# Substitutions in a minibinder against a winged helix-turn-helix regulator

A tryptophan offers its broad indole ring to the binder at this site on a winged helix-turn-helix transcriptional regulator from Streptomycetaceae. The site also includes a methionine, a phenylalanine and several arginines, and the binder is a helical protein of 86 residues. All complexes here are modelled, and the binding outcomes are predicted from them rather than measured.

Target sequence: MSLRYPRITRTRQERPAAVEPKARKPQLPHRLGGLTVDPEARIATAGEREFPLTFMEFELLTHLVANPRRVHTRRQLLTVIWGPGNSSGARTIDVHVARLRRKLGPEYQALIKTVRQVGYALDPSKAMAD

Starting binder: QEEDEEETPEARMILEIMIDIQEILMNPNNELSDSELEIIENTLLFFRKKILKRKDRHSRAGREDMSLALKLLKLVREKRRIVRAQ

The predicted pose of the binder on its target:
């Protein structure tokens, strides 16, 4: 039996062209070689190219670049996506990382390092575009 | 551990679709109608039934997939309550 799921009507998913300043503490853009991740604008770019990240992929990437070299367990990353007090669905982190790596492509996918049996880390040395 | 729990193609497809549902529900810019949310809810109910019937339902993967399905069901039902109150 082929598995079918409902066609989900596309909604407005465009990123804001600009994000007005907020009263909260601003987060500065992160730059890793040619990669820029701007938490306030919610964009990730390499040169003039913007990576088409989903909401969750962007949240994951932003957290990793803000905490470089730190090893994060799947549970810790799940907290980033679902918020505190929720440990369900840790397997989804593996899928999110795989999708994020695919979108970053061969130039930047190595930034996200698998630490076997523990989780994931960002290795900034793999963004060497000097 | 790593490869001992052979994942069927159906189990992988269900997980992938649940992740797509998660992205749709968790994106604050998505505005979903009650009828769209109903379709998502019915899909998740179907997936819950499929997961309950898996031979590996008591494995870590089976339990995590069930937990995700239940969490998404709670989320979609909450969003339906909000939409219906409008």
């Amino acid at each position: 039996m082929s598995l079918r799921y409902p066609r989900i009507t596309r909604t407005r998913q465009e990123r804001p062209a600009a994000v007005e300043p907020k009263a909260r503490k601003p987060q500065l853009p992160h730059r890793l070689g040619g990669l820029t991740v701007d938490p306030e604008a919610r964009i990730a770019t390499a040169g003039e190219r913007e990576f088409p990240l989903t909401f969750m992929e962007f949240e994951l990437l932003t957290h990793l670049v803000a905490n470089p070299r730190r090893v994060h367990t799947r549970r810790q990353l799940l907290t980033v996506i679902w918020g505190p007090g929720n440990s369900s669905g840790a397997r989804t982190i593996d899928v999110h990382v795989a999708r994020l790596r695919r979108k970053l492509g061969p130039e930047y996918q190595a930034l996200i390092k698998t630490v076997r049996q523990v989780g994931y880390a960002l290795d900034p040395s793999k963004a060497m575009a000097d | 551990q790593e490869e001992d729990e052979e994942e069927t193609p159906e189990a992988r497809m269900i997980l992938e679709i649940m992740i797509d549902i998660q992205e749709i529900l968790m994106n604050p810019n998505n505005e979903l109608s009650d009828s769209e949310l109903e379709i998502i809810e019915n899909t998740l109910l179907f997936f819950r039934k499929k997961i309950l019937k898996r031979k590996d339902r008591h494995s870590r993967a089976g339990r995590e997939d069930m937990s995700l399905a239940l969490k998404l069901l709670k989320l979609v039902r909450e969003k339906r309550r909000i939409v219906r109150a409008q």

Each candidate makes substitutions in the binder and is compared with the baseline, the best design up to that point.

## Candidate 1: N30E

Binder Asn30 lies in the loop after helix 1 and has no lasting contact with the target. With glutamate here, computed binding goes down. The model cannot place this candidate reliably, and the contacts do not explain why.

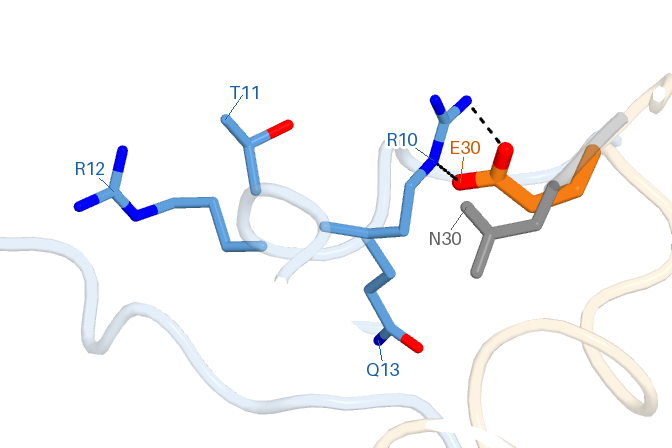
N30E is shown with the old side chain in gray, the new one in orange, and target Arg10, Thr11, Arg12 and Gln13 in blue. In every panel, a dashed line is a polar contact in that particular model; the description keeps to bonds found in a majority of the models.

## Candidate 2: E64I

Glu64, on binder helix 3, only grazes target Gly89, Ala90 and Arg91. Isoleucine is predicted to be deleterious, and no dependable complex emerges. An acidic side chain may suit the neighbourhood of this arginine better than a branched hydrocarbon does.

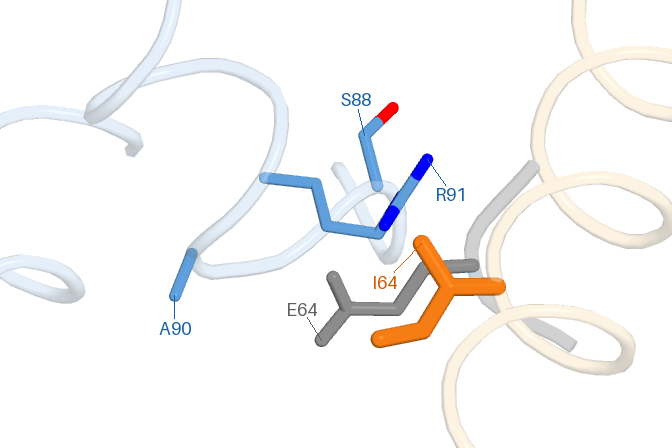
E64I is shown with target Ser88, Ala90 and Arg91.

## Candidate 3: N29Y

Binder loop residue Asn29 brushes target Glu14. The tyrosine version is a better predicted binder and becomes the baseline. Its ring rests against target Pro16 and Phe55, probably covering nonpolar surface that the shorter amide cannot reach.

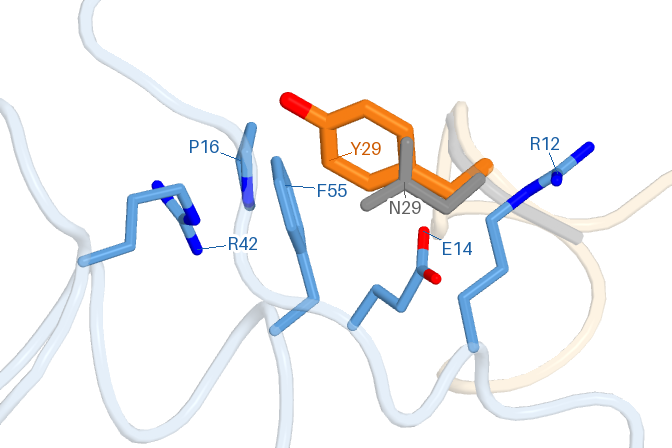
N29Y appears with target Arg12, Glu14, Pro16 and Phe55.

## Candidate 4: E10S/L15F

On binder helix 1, Glu10 touches target Met1 and Leu15 lies against target Val95. Computed binding goes down sharply, and the binder's placement becomes uncertain. Phenylalanine may be too bulky beside the valine, but its effect cannot be separated from that of the serine.

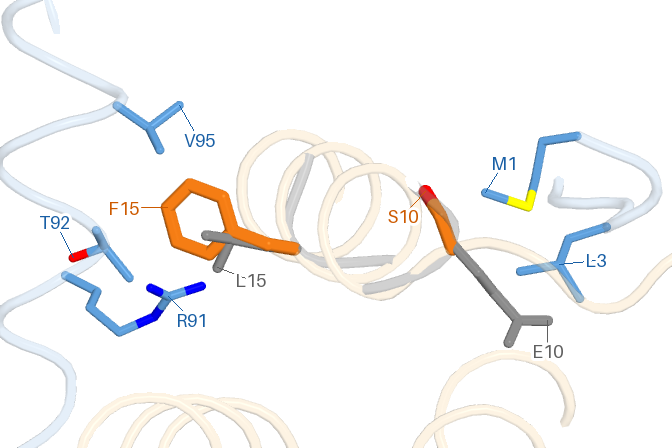
E10S/L15F is overlaid on the baseline pose, with target Met1, Leu3, Arg91 and Val95.

## Candidate 5: Q22L/A61I

Gln22 in binder helix 1 contacts target Met56 and Trp82 and hydrogen-bonds to target His96. Ala61 in helix 3 touches target Arg91. By the model, this candidate is far more likely to bind, and both substitutions are carried forward.

Binder Leu22 gives up the hydrogen bond but stays against the methionine and tryptophan, whose nonpolar surfaces plausibly favor it over an amide. Binder Ile61 still meets the arginine, perhaps covering more of its hydrocarbon stem. This comparison alone cannot divide the credit.

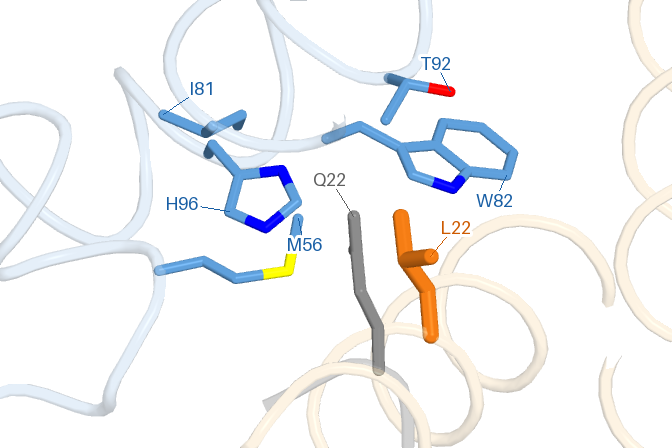
Q22L is drawn among target Met56, Trp82, Thr92 and His96.

## Candidate 6: E23K

Glu23 in binder helix 1 sits against target Thr54 and Met56. It hydrogen-bonds to the target's Thr54, His96 and Met56 backbone, although the negative charge of target Glu57 is close. Lysine makes a much poorer predicted binder, with no well-defined docking. It cannot accept hydrogen bonds as a carboxylate does, and that loss probably outweighs any attraction to Glu57.

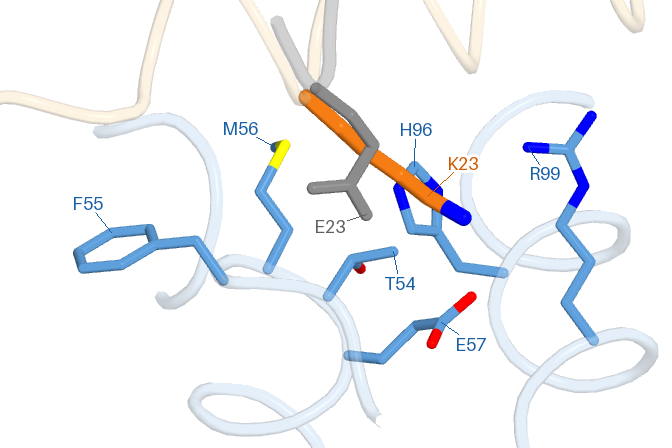
E23K is overlaid on the baseline pose, with target Thr54, Met56, Glu57 and His96.

## Candidate 7: L68H

Leu68 on binder helix 3 leans on target Trp82. Histidine is predicted to be strongly deleterious, and the model finds no trustworthy arrangement of the chains. A polar imidazole is probably a poor replacement for leucine's hydrophobic surface against the indole.

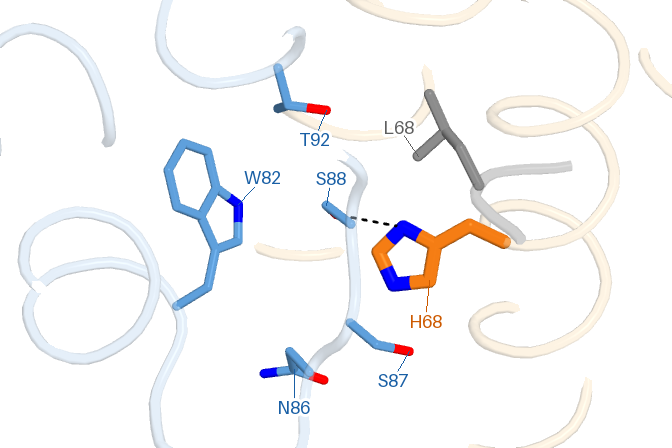
L68H is shown with target Trp82, Asn86, Ser88 and Thr92.

## Candidate 8: L32M/D65K

Binder loop residue Leu32 makes no consistent target contact, while Asp65 on helix 3 forms a salt bridge with target Arg91. The candidate is much less likely to bind, by the model, and its position on the target is unresolved. Reversing a charge beside the arginine is the likelier cause, though neither substitution is tested alone.

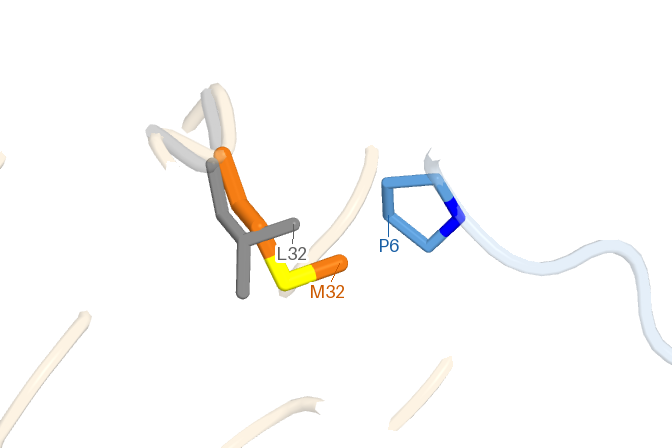
L32M is overlaid on the baseline pose, with target Pro6.

## Candidate 9: R12W/E64D

The binder's Arg12, on helix 1, holds a positive charge near target Arg91. In the current baseline, binder Glu64 lies against that same target residue and hydrogen-bonds to its backbone. Computed binding goes down steeply.

The new tryptophan contacts target Val95, but the aspartate only skims target Gly89, Ala90 and Arg91, and binder Tyr29 loses target Phe55. The added bulk, the shorter acid or both could be responsible.

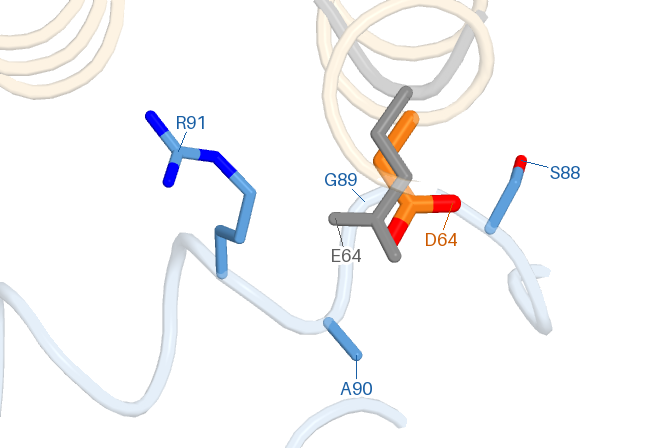
E64D appears with target Ser88, Gly89, Ala90 and Arg91.

## Candidate 10: N27G

Asn27, in the binder loop after helix 1, rests on target Phe55. Glycine gives a far poorer predicted binder. The position no longer holds any contact, binder Met26 loses target Trp82, and binder Tyr29 loses target Phe55. These wider losses suggest that flexible glycine loosens a loop that positions its neighbours.

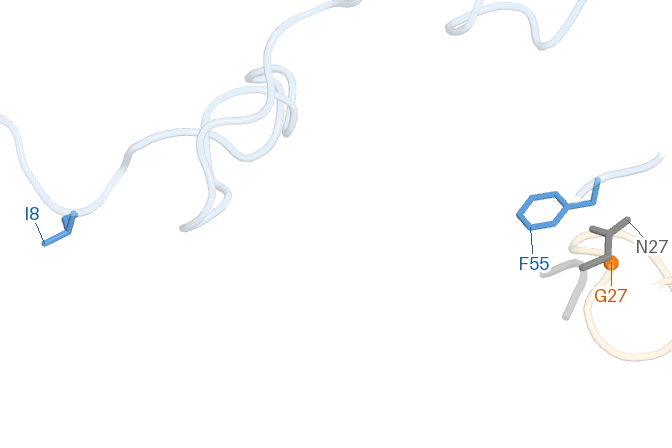
N27G is shown with target Ile8 and Phe55.

## Candidate 11: K71N

Lys71 on binder helix 3 lies against target Trp82. Asparagine is predicted to be beneficial and joins the baseline. It keeps the tryptophan contact and adds hydrogen bonds to target Asn86 and Ser88. A short amide, able both to donate and to accept, appears well matched to this polar target loop.

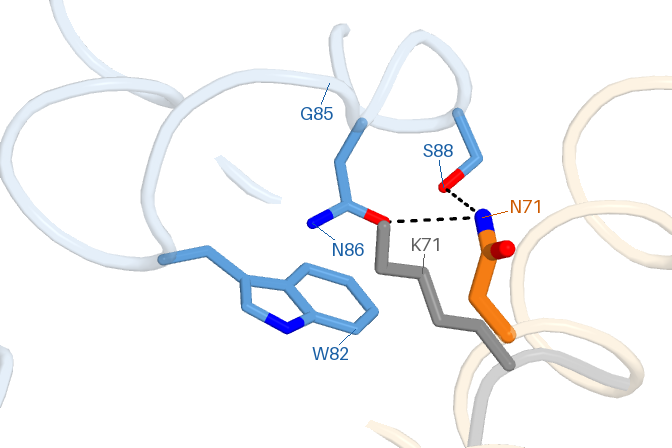
K71N is drawn with target Trp82, Gly85, Asn86 and Ser88.

## Candidate 12: E64D/S67N

On binder helix 3, Glu64 contacts target Arg91 and bonds to its backbone, while Ser67 touches target Ser88. The pair is predicted to be neutral and is not carried forward.

Asparagine retains the serine's contact. Aspartate now stays against target Arg91 and hydrogen-bonds to the backbone there and at Gly89. This casts suspicion on R12W in candidate 9, although both the baseline and the accompanying substitution differ.

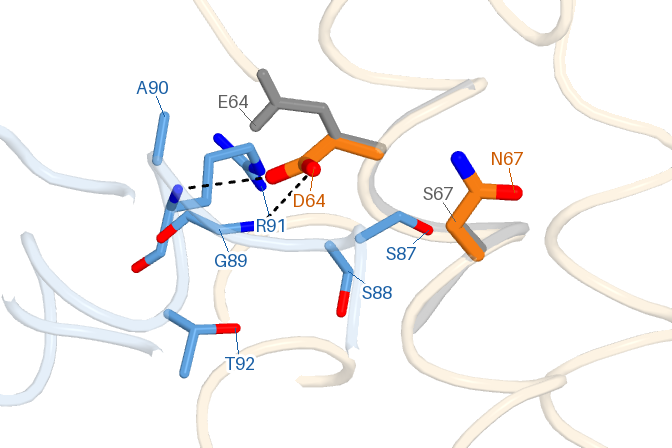
E64D/S67N appears with target Ser88, Gly89 and Arg91.

## Candidate 13: E36Y/I61Q

Glu36 on binder helix 2 has no regular partner on the target, and binder Ile61 rests on target Arg91. Computed binding is about the same, so the baseline stands.

The binder shifts, and the tyrosine likewise finds no partner. Glutamine keeps the arginine contact and adds a hydrogen bond to it, which may offset the loss of hydrophobic surface.

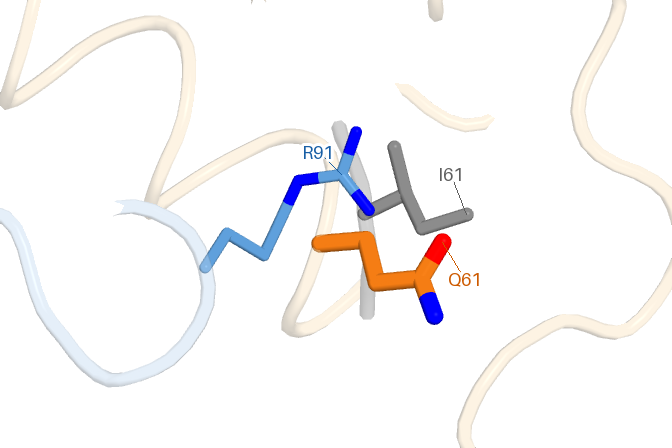
I61Q is shown with target Arg91.

## Candidate 14: L22Q

Binder Leu22, which contacts target Met56 and Trp82, returns to glutamine while binder Ile61 stays. The result is a poorer predicted binder.

Glutamine touches and hydrogen-bonds to target Trp82 but loses the methionine. The binder also moves, and its Leu68, Asn71 and Leu72 all come off the tryptophan. This reversal isolates a contribution from leucine, which probably helps seat both helices around the ring.

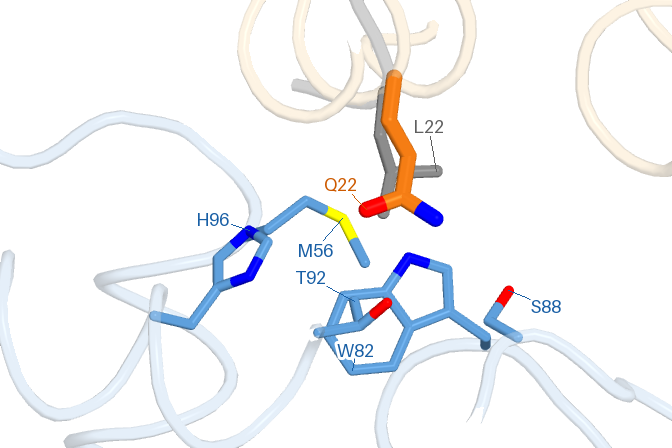
L22Q is drawn among target Met56, Trp82, Ser88 and His96.

## Candidate 15: E16T/S67D

Glu16 on binder helix 1 makes a salt bridge and a backbone hydrogen bond with target Arg99, and binder Ser67 touches target Ser88. By the model, this candidate is less likely to bind.

In the shifted complex, threonine scarcely reaches the arginine, while aspartate still meets target Ser88. The lost salt bridge is a plausible cause, but the two substitutions are not separated.

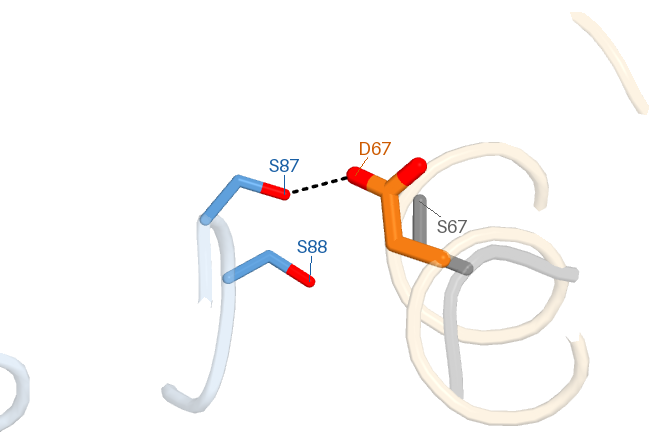
S67D appears with target Ser87 and Ser88.

## Candidate 16: L68Q

Glutamine replaces binder Leu68, which sits against target Trp82. Computed binding goes down.

Glutamine keeps that contact and hydrogen-bonds to target Ser88 and Thr92, but the binder repositions. Its Glu64 leaves target Arg91 for Gly89, losing the backbone hydrogen bond, while its Glu7 settles against the arginine. Together with the histidine result, this suggests that position 68 needs hydrophobic character more than extra hydrogen bonds.

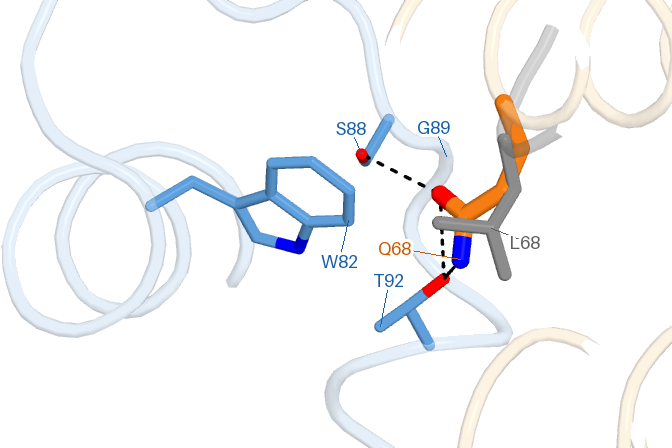
L68Q is shown with target Trp82, Ser88, Gly89 and Thr92.

## Candidate 17: T43G

Thr43 on binder helix 2 has no persistent target contact. Glycine is predicted to be neutral and is not kept. It gains no contact, so the position appears to matter little to the modelled interface, although glycine generally destabilizes helices.

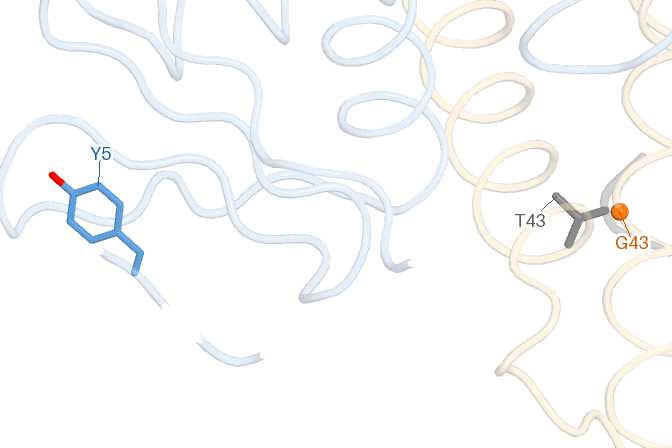
T43G is drawn with target Tyr5.

## The best design

Candidate 11, carrying Q22L/N29Y/A61I/K71N, ranks highest. It is a far better predicted binder than the start, and its interface is modelled with confidence. In this complex, binder Tyr29 rests on the target's Arg12 rather than on Pro16 and Phe55.

Final binder: QEEDEEETPEARMILEIMIDILEILMNPYNELSDSELEIIENTLLFFRKKILKRKDRHSRIGREDMSLALNLLKLVREKRRIVRAQ

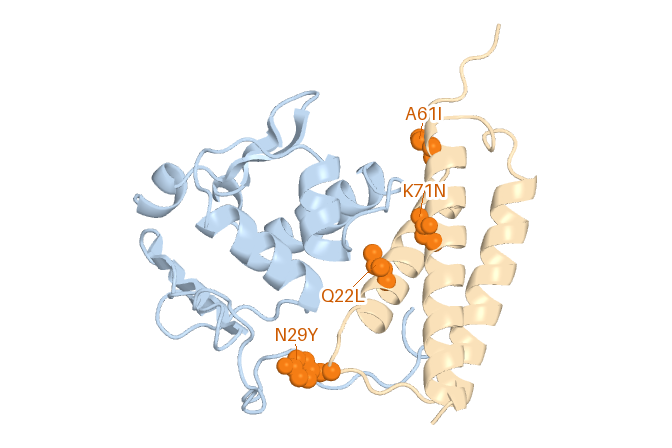
The whole final complex shows the target in pale blue and the binder in pale orange, with the Q22L/N29Y/A61I/K71N side chains as orange spheres.

## What this target wants from a binder

The predictions favor a hydrophobic cluster around target Trp82, supplied by binder Leu22, Met26, Leu68 and Leu72, with the first two also covering target Met56. At its edge, asparagine at binder position 71 links to target Asn86 and Ser88. In the binder loop, they favor Asn27 against target Phe55 and tyrosine at position 29.

The polar surroundings are best met, in the models, by acidic binder residues: Glu23 for target Thr54 and His96, Glu16 and Asp20 for target Arg99, and positions 64 and 65 for target Arg91. Binder position 61 appears to accept either isoleucine or glutamine.

On the binder, the predictions argue against polar replacements at 22 and 68, lysine at 23, glycine at 27, glutamate at 30 and isoleucine at 64. Less certainly, because the evidence comes from paired substitutions, they disfavor large aromatics at 12 and 15 and loss of the acids at 16 and 65.